# A nanobody against a DUF6894 domain-containing protein

The target, a DUF6894 domain-containing protein: MRYYFDIADDFLAVSDSEGTEYASLEVATKEAIIAVTSIARDVFTSKGSQVTVTVRNEDRPLFEMTVRMARRQLD

The starting nanobody, numbered sequentially along its chain: QVQLQESGGGLVQAGGSLRLSCAVSGIDASRSNMYWYRQAPGKQRELVAIIIYGHMRLYADSAKGRFTISRDNTKNTVYLQMDNLKPEDTAVYYCNANYDGGSYWGQGTQVTVSS

The two are predicted to dock like this:
Amino acid sequence: MRYYFDIADDFLAVSDSEGTEYASLEVATKEAIIAVTSIARDVFTSKGSQVTVTVRNEDRPLFEMTVRMARRQLD
Amino acid sequence: QVQLQESGGGLVQAGGSLRLSCAVSGIDASRSNMYWYRQAPGKQRELVAIIIYGHMRLYADSAKGRFTISRDNTKNTVYLQMDNLKPEDTAVYYCNANYDGGSYWGQGTQVTVSS
């Protein structure tokens, strides 16, 4: 089945227009995790603290996942 | 050293096309996230397109259906094919690479779309 990954944070929003065929939702979810964590590293080393991926099929959005970083000063 | 050099900008009439290039040295572009941004005078820099490590290509709404990001691994070069250009696409276009915790930018290339 074909799945699409859209990615957003406070500063950027981009969408997947091509999609990719995956054997299952489980495989598509793993690929979405890889994509969002890769972008999160770029975002977190710049100015951001949160990135969200939305997983869609051809009909509708299915779910979203958020990668969040927080820093707490310690004594 | 990581260096990015954009080229291919210019003056074009509305409805026309341009292909921007980003020549990359010092890193393997195929193993980096590569970004195209643009900035019009008096506006914030905005993301246009990403090509993620692996092959996935993502676009801002303003670019969808008109722009295509791609990569030539033999030349270590990233492209932005821009079709059906509009006056509002007028901006300086920047290539950005993120590698090993660093963020690297080219000098930009001017794109001017006349009506």

All structures and binding effects described here are computed, not measured.

## CDR1 and the target helix

The first step is p.Asn33Met + p.Tyr35His + p.Asn98Met, and in silico, affinity falls far below that of the starting design. Originally, the binder's Asn33 hydrogen-bonds to target Ser38 and Asp42, its Tyr35 also bonds to Asp42, and its Asn98 rests against that aspartate. The variant has no reliable pose. Methionine cannot stand in for an amide's hydrogen bonds, which may be part of the cost.

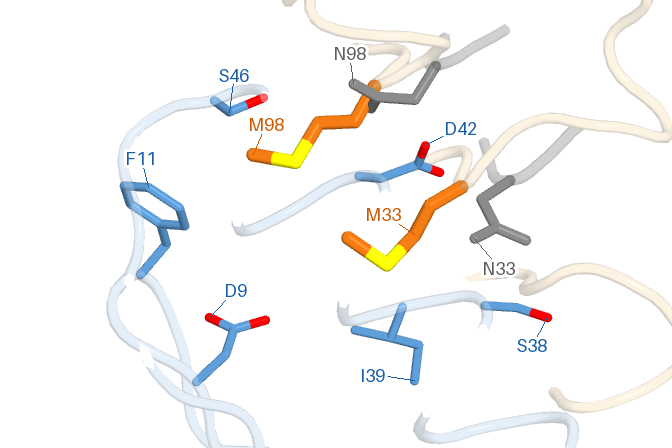
p.Asn33Met and p.Asn98Met near target Ser38, Ile39 and Asp42, with old side chains gray, new ones orange and target residues blue. The close-ups each come from a single predicted structure, whose polar contacts are dashed; the discussion ignores those that don't recur across predictions.

Think of p.Asn33Arg + p.Tyr59Asp + p.Asn98Asp as a major downgrade to predicted binding. No convincing complex emerges. Arginine may be too long for Asn33's bonds to the helix, and Asp98 would put a negative charge beside target Asp42. The binder's Tyr59 bonds to target Ser15 through its backbone, so that mutation is harder to interpret.

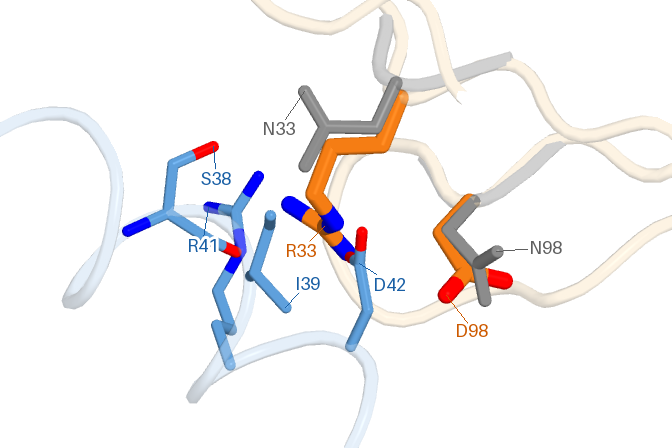
p.Asn33Arg and p.Asn98Asp, laid onto the earlier design's pose, near target Ser38, Arg41 and Asp42.

## CDR2 and the target strands

If you make p.Tyr35His + p.Ile50Trp + p.Asp100Trp, predicted binding goes down. The binder's His35 loses the bond to target Asp42, and its Trp100 only grazes the target. Where Ile50 touched target Val14, Trp50 also reaches Ile7, Leu12 and Ile39. But the pose shifts, and the salt bridge from binder Arg57 to target Glu18 disappears. The extra hydrophobic contact apparently cannot repay these losses.

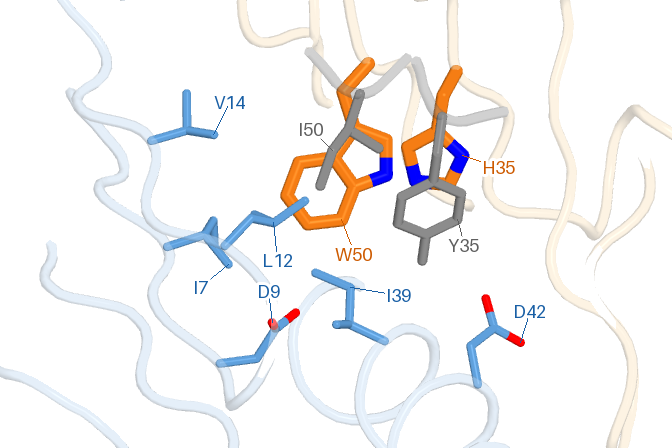
p.Ile50Trp and p.Tyr35His with target Ile7, Leu12, Val14, Ile39 and Asp42.

Relative to the working design, still the starting sequence, p.Leu58Tyr + p.Gly101Tyr makes the modelled interaction much weaker. The binder's Leu58 normally nestles against target Ile7, Val14, Ser15 and Asp16, while Gly101 merely brushes target Thr45. The variant cannot be placed with confidence; perhaps a rigid ring fits poorly in leucine's space.

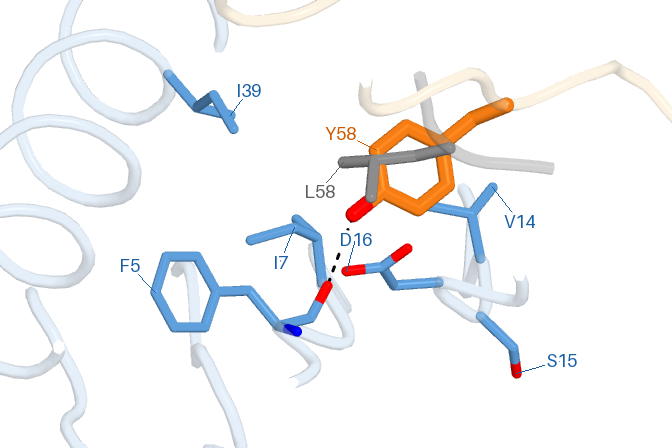
p.Leu58Tyr among target Ile7, Val14, Ser15 and Asp16.

## Packing along the helix

For p.Ile52Val + p.Asn98Phe, the computed verdict is beneficial. The binder's Val52 keeps isoleucine's contacts with target Ala35 and Ile39 despite being a carbon smaller. Its Phe98 still lies against target Asp42 and extends to Ser46, and its Tyr53 now meets target Ser38. The broad ring may cover the helix better, though either mutation could be responsible. Both enter the working design.

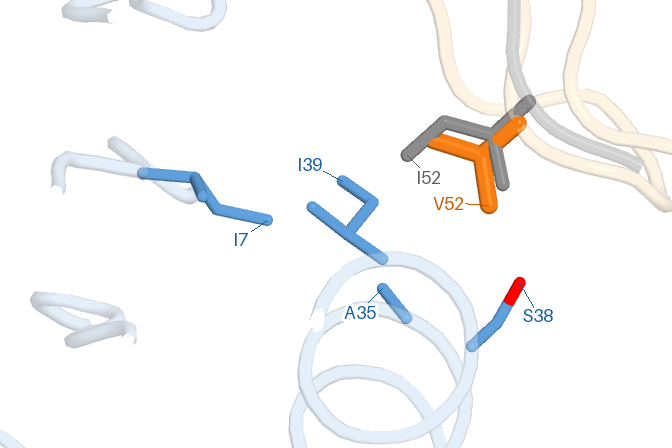
p.Ile52Val beside target Ala35, Ser38 and Ile39.

With p.Val52Trp + p.His55Trp, in silico affinity drops steeply from the working design's, and the pose becomes uncertain. The binder's His55 only skimmed target Thr20, Tyr22 and Glu31, but Val52 sat directly on Ala35 and Ile39. A spot that valine fills probably has little room for an indole.

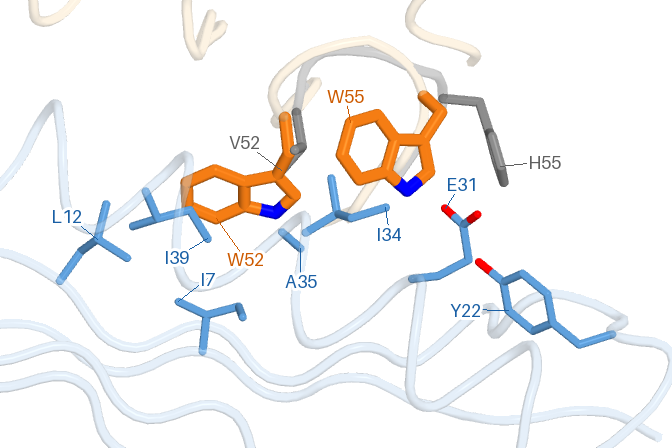
p.Val52Trp and p.His55Trp near target Tyr22, Glu31, Ala35 and Ile39.

## Around target Val14 and Asp42

Consider p.Ile50Leu + p.Leu58Gly + p.Tyr59Trp a severe downgrade to predicted binding. There is no dependable structure to inspect, but glycine necessarily removes the side chain that spanned target Ile7 and Val14 to Asp16. Leucine at binder position 50 also changes the branching next to target Val14.

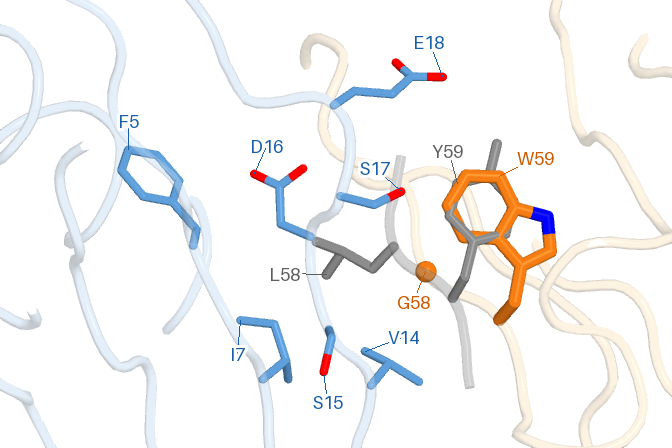
p.Leu58Gly and p.Tyr59Trp along target Ile7, Val14, Ser15 and Asp16.

Make p.Asn33Lys + p.Ile50Leu, and expected binding goes down sharply, without a trustworthy pose. Lysine might seem a natural partner for target Asp42, but the binder's Asn33 also bonds to the side chain and backbone of target Ser38, an arrangement a long amine is unlikely to copy. The leucine, shared with the previous step, could contribute too.

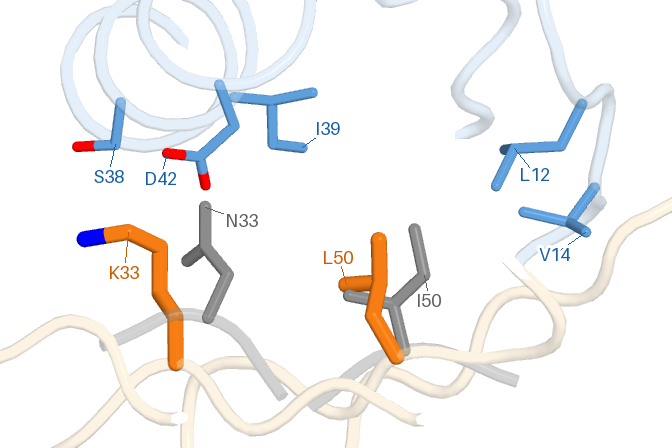
p.Asn33Lys and p.Ile50Leu near target Val14, Ser38 and Asp42.

Compared with the working design, p.Ile50Val + p.Arg57Tyr + p.Leu58Phe leaves the predicted interaction far weaker and its geometry unresolved. The binder's Arg57 has only glancing contacts by this stage, so suspicion falls more on the other two. Valine shortens the reach toward target Val14, and phenylalanine again puts a ring in Leu58's place.

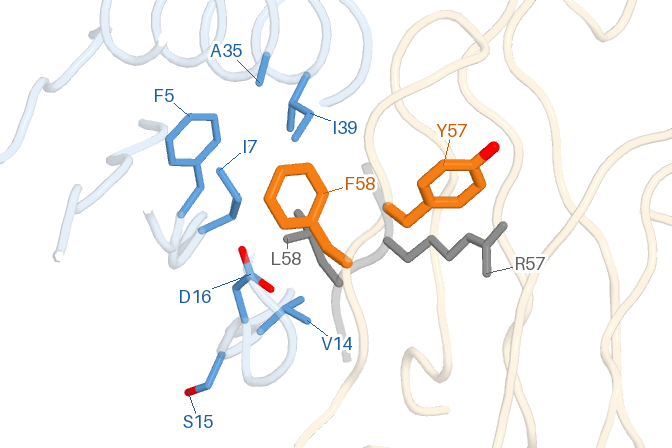
p.Leu58Phe and p.Arg57Tyr near target Ile7, Val14, Ser15 and Asp16.

The computed verdict on p.Asn33Arg + p.Tyr35Glu is strongly detrimental. Both binder residues that hydrogen-bond to target Asp42 are replaced, and no credible pose remains. Glutamate would probably repel the carboxylate to which tyrosine's hydroxyl was bonded.

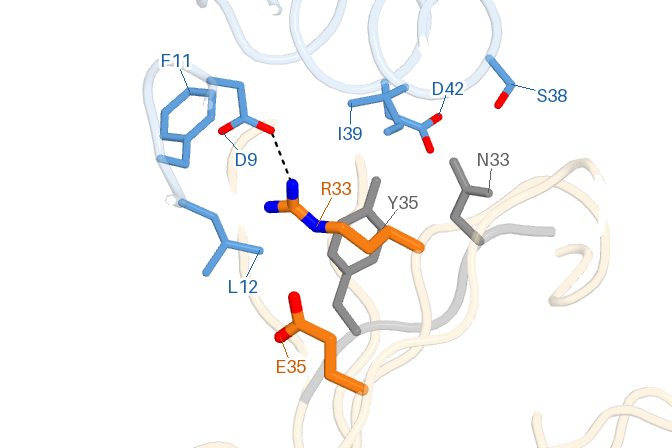
p.Asn33Arg and p.Tyr35Glu near target Ser38, Ile39 and Asp42.

## The CDR2 tip and its neighbours

In silico, p.Asp28Leu + p.Gly54Ile + p.His55Gly improves affinity over the working design. Binder position 28 stays clear of the target, and Gly55 gives up histidine's faint contacts. Ile54, however, reaches target Ile34, which glycine did not. That hydrophobic pairing plausibly helps, with Gly55 perhaps easing the turn, even as binder Val52 slips off target Ile39 and Phe98 off Ser46. All three mutations carry forward.

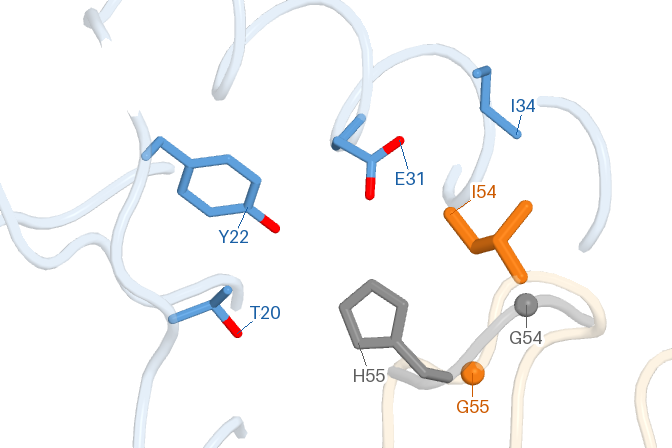
p.Gly54Ile and p.His55Gly near target Tyr22, Glu31 and Ile34.

Think of p.Val52Leu + p.Tyr53Asn as a downgrade in modelled binding. The binder's Leu52 regains target Ile39, but Asn53 only grazes Ser38, where tyrosine covered both Ile34 and Ser38. Binder Met56 also leaves target Ala35, and Leu58 leaves Ser15. Losing the ring may cost more than the longer leucine recovers.

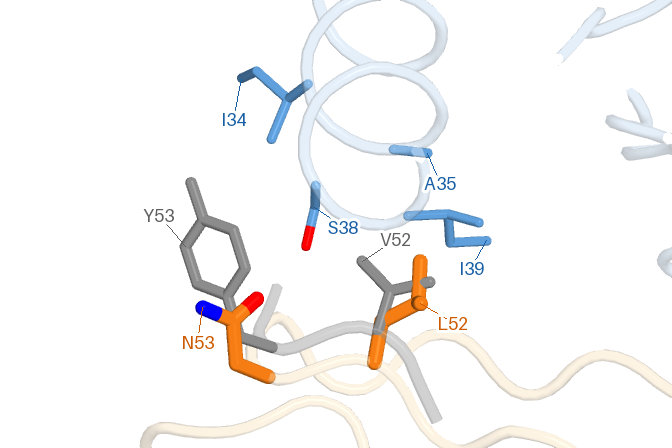
p.Val52Leu and p.Tyr53Asn against target Ile34, Ala35, Ser38 and Ile39.

If you introduce p.Tyr35Lys + p.Met56Ile + p.Phe98Tyr, predicted binding falls a long way. The binder's Lys35 does form a salt bridge with target Asp42, and Tyr98 adds contact with Arg41. Meanwhile, Ile56 holds target Phe5 but not Ala35, and binder Ile50 and Leu58 lose target Val14 and Ser15, respectively. A charge pair may be a poor substitute for tyrosine's combined hydrogen bond and packing.

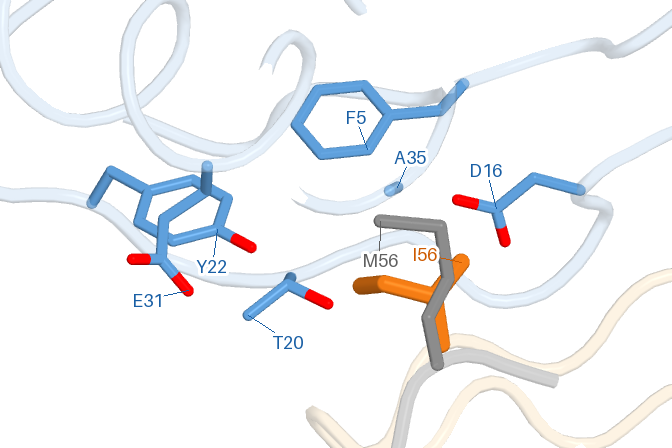
p.Met56Ile near target Phe5 and Ala35.

## Where strand meets helix

Against the working design, p.Leu58Trp + p.Tyr59Trp + p.Gly101Glu makes the computed interaction much weaker. The binder's Trp58 bonds to the backbone of target Phe5 and reaches Ile39, but abandons Ser15 and Asp16. Trp59 loses the backbone bond to target Ser15, Glu101 makes no lasting contact, and binder Leu47 and Ile50 come off target Val14. The bulky rings seem to pry the binder from this strand.

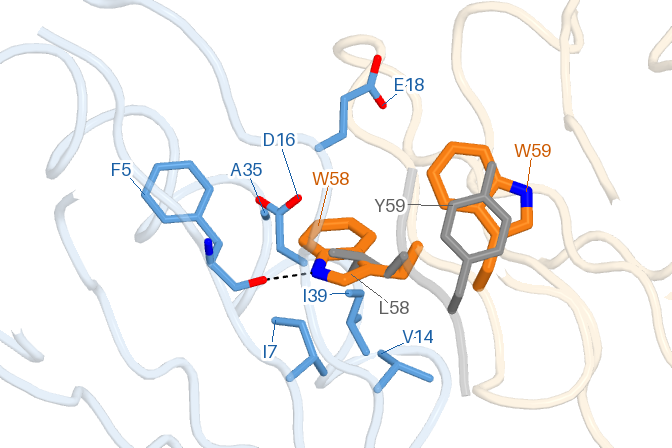
p.Leu58Trp and p.Tyr59Trp with target Phe5, Ile7, Val14 and Ile39.

For p.Asn33His + p.Ile54Trp + p.Tyr59Thr, the predicted verdict is heavily detrimental. The binder's Thr59 preserves the backbone bond to target Ser15. His33 keeps a bond to target Ser38 but loses those to its backbone and to Asp42. Trp54 spreads over target Ile34 and Ala35, while binder Val52 and Tyr53 lose their hold on the helix. Both lost bonds and crowding are plausible causes.

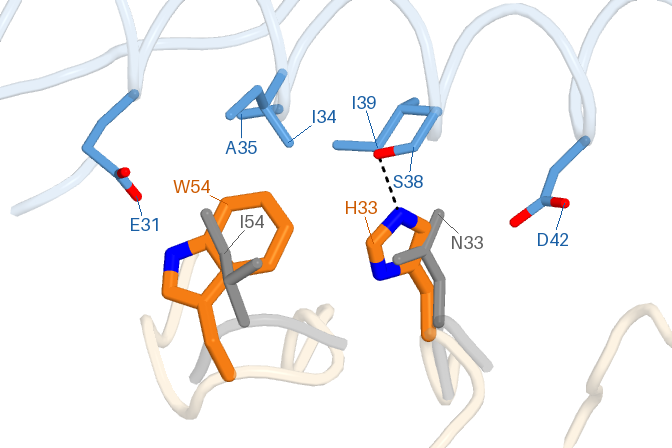
p.Asn33His and p.Ile54Trp beside target Ile34, Ala35, Ser38 and Asp42.

In silico, affinity rises above the working design's with p.Tyr53Phe + p.Met56Leu + p.Arg57Lys. The binder's Phe53 covers target Ile34 and Ser38 just as tyrosine did, Leu56 keeps target Phe5 while releasing Ala35, and Lys57 remains peripheral. These contacts do not explain the gain, though shedding an unpaired hydroxyl and a flexible methionine might help. All three join the working design.

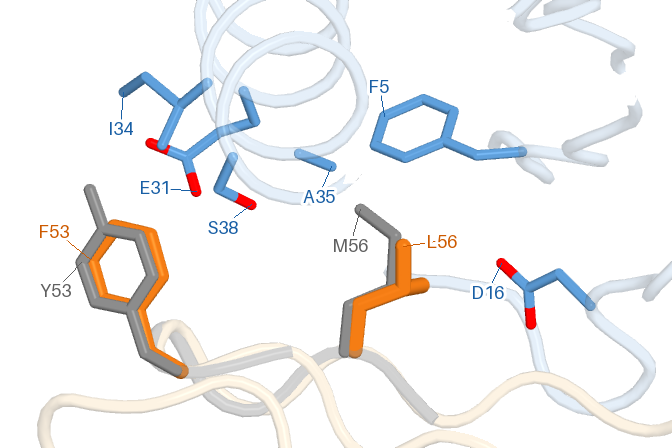
p.Tyr53Phe and p.Met56Leu near target Phe5, Ile34, Ala35 and Ser38.

## The edges of CDR1 and CDR3

Think of p.Ala29Val + p.Ser32Gln + p.Ser103Ala as roughly neutral for predicted binding. None of these binder positions holds steady contact with the target before or after, so the new side chains presumably have nothing to grip. They are not retained.

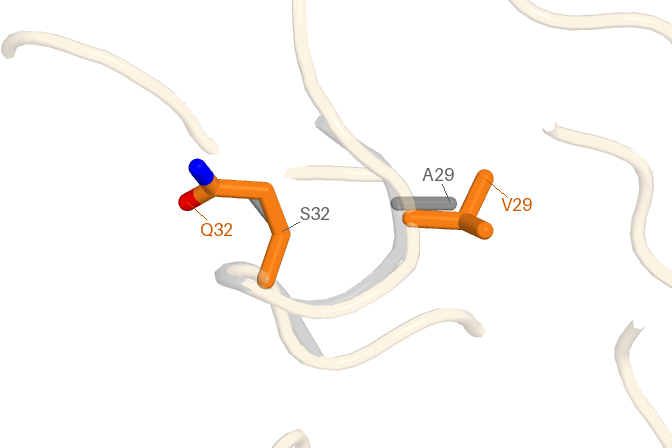
p.Ala29Val and p.Ser32Gln, with no target residue close enough to draw.

If you make p.Leu28Lys + p.Ala29Val + p.Ser32Arg, expected binding stays about where it is. These binder residues also remain off the interface, probably too far away for the added positive charges to matter. The working design is unchanged.

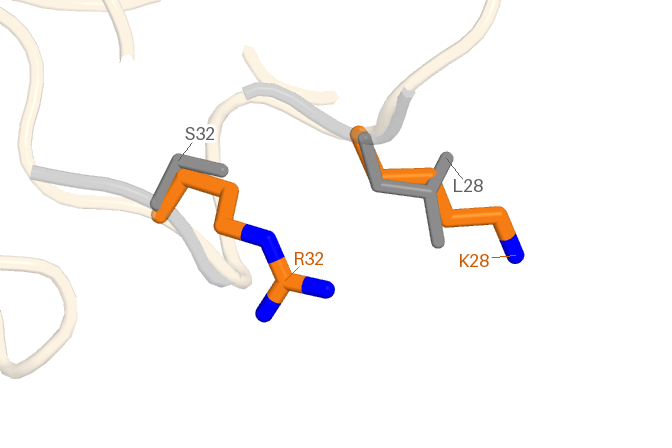
p.Leu28Lys and p.Ser32Arg, with no target residue near enough to show.

## The whole interface

The best design overall combines p.Asp28Leu + p.Ile52Val + p.Tyr53Phe + p.Gly54Ile + p.His55Gly + p.Met56Leu + p.Arg57Lys + p.Asn98Phe. Its predicted binding is far better than the start's, and its interface is modelled with confidence.

Its sequence: QVQLQESGGGLVQAGGSLRLSCAVSGILASRSNMYWYRQAPGKQRELVAIIVFIGLKLYADSAKGRFTISRDNTKNTVYLQMDNLKPEDTAVYYCNAFYDGGSYWGQGTQVTVSS

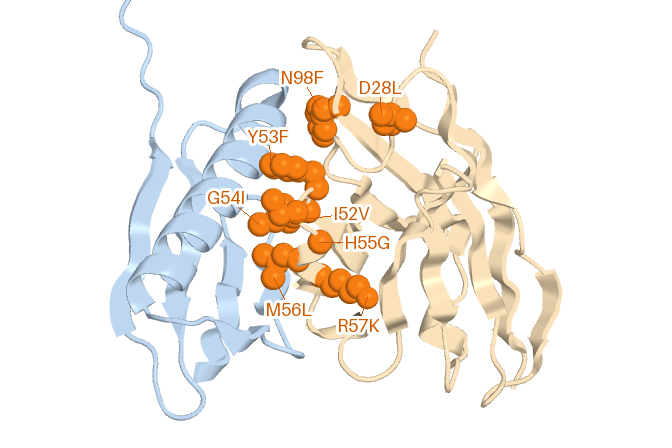
The final complex, with the target pale blue, the binder pale orange and side chains that differ from the start as orange spheres.

Because mutations came in groups, individual preferences are inferences. At target Ser38 and Asp42, the predictions favor neutral hydrogen-bonding partners: a compact asparagine at binder position 33 and tyrosine at 35, with Phe98 lying against the aspartate.

Around this polar centre, they favor closely fitted hydrophobic side chains. On the helix, that means a small Val52 against target Ala35, an aromatic Phe53 over Ile34 and Ser38, and a branched Ile54 on Ile34, followed by Gly55. On the strands, binder Leu56 meets target Phe5, Leu47 covers Leu12 and Val14, and Leu58 spans Ile7 and Val14 to Asp16. Target Ser15 takes hydrogen bonds from binder Lys64 and the backbone of Tyr59.

The predictions argue against charged residues at binder positions 33 and 35, tryptophan at 52 or 54, and rings or glycine at 58. Every variant replacing Ile50 or Tyr59 also fares worse, while the changes tried at 28, 29, 32 and 103 seem to matter little. In these models, extra bulk is a poor bargain when it displaces the hydrogen bonds and snug packing already in place.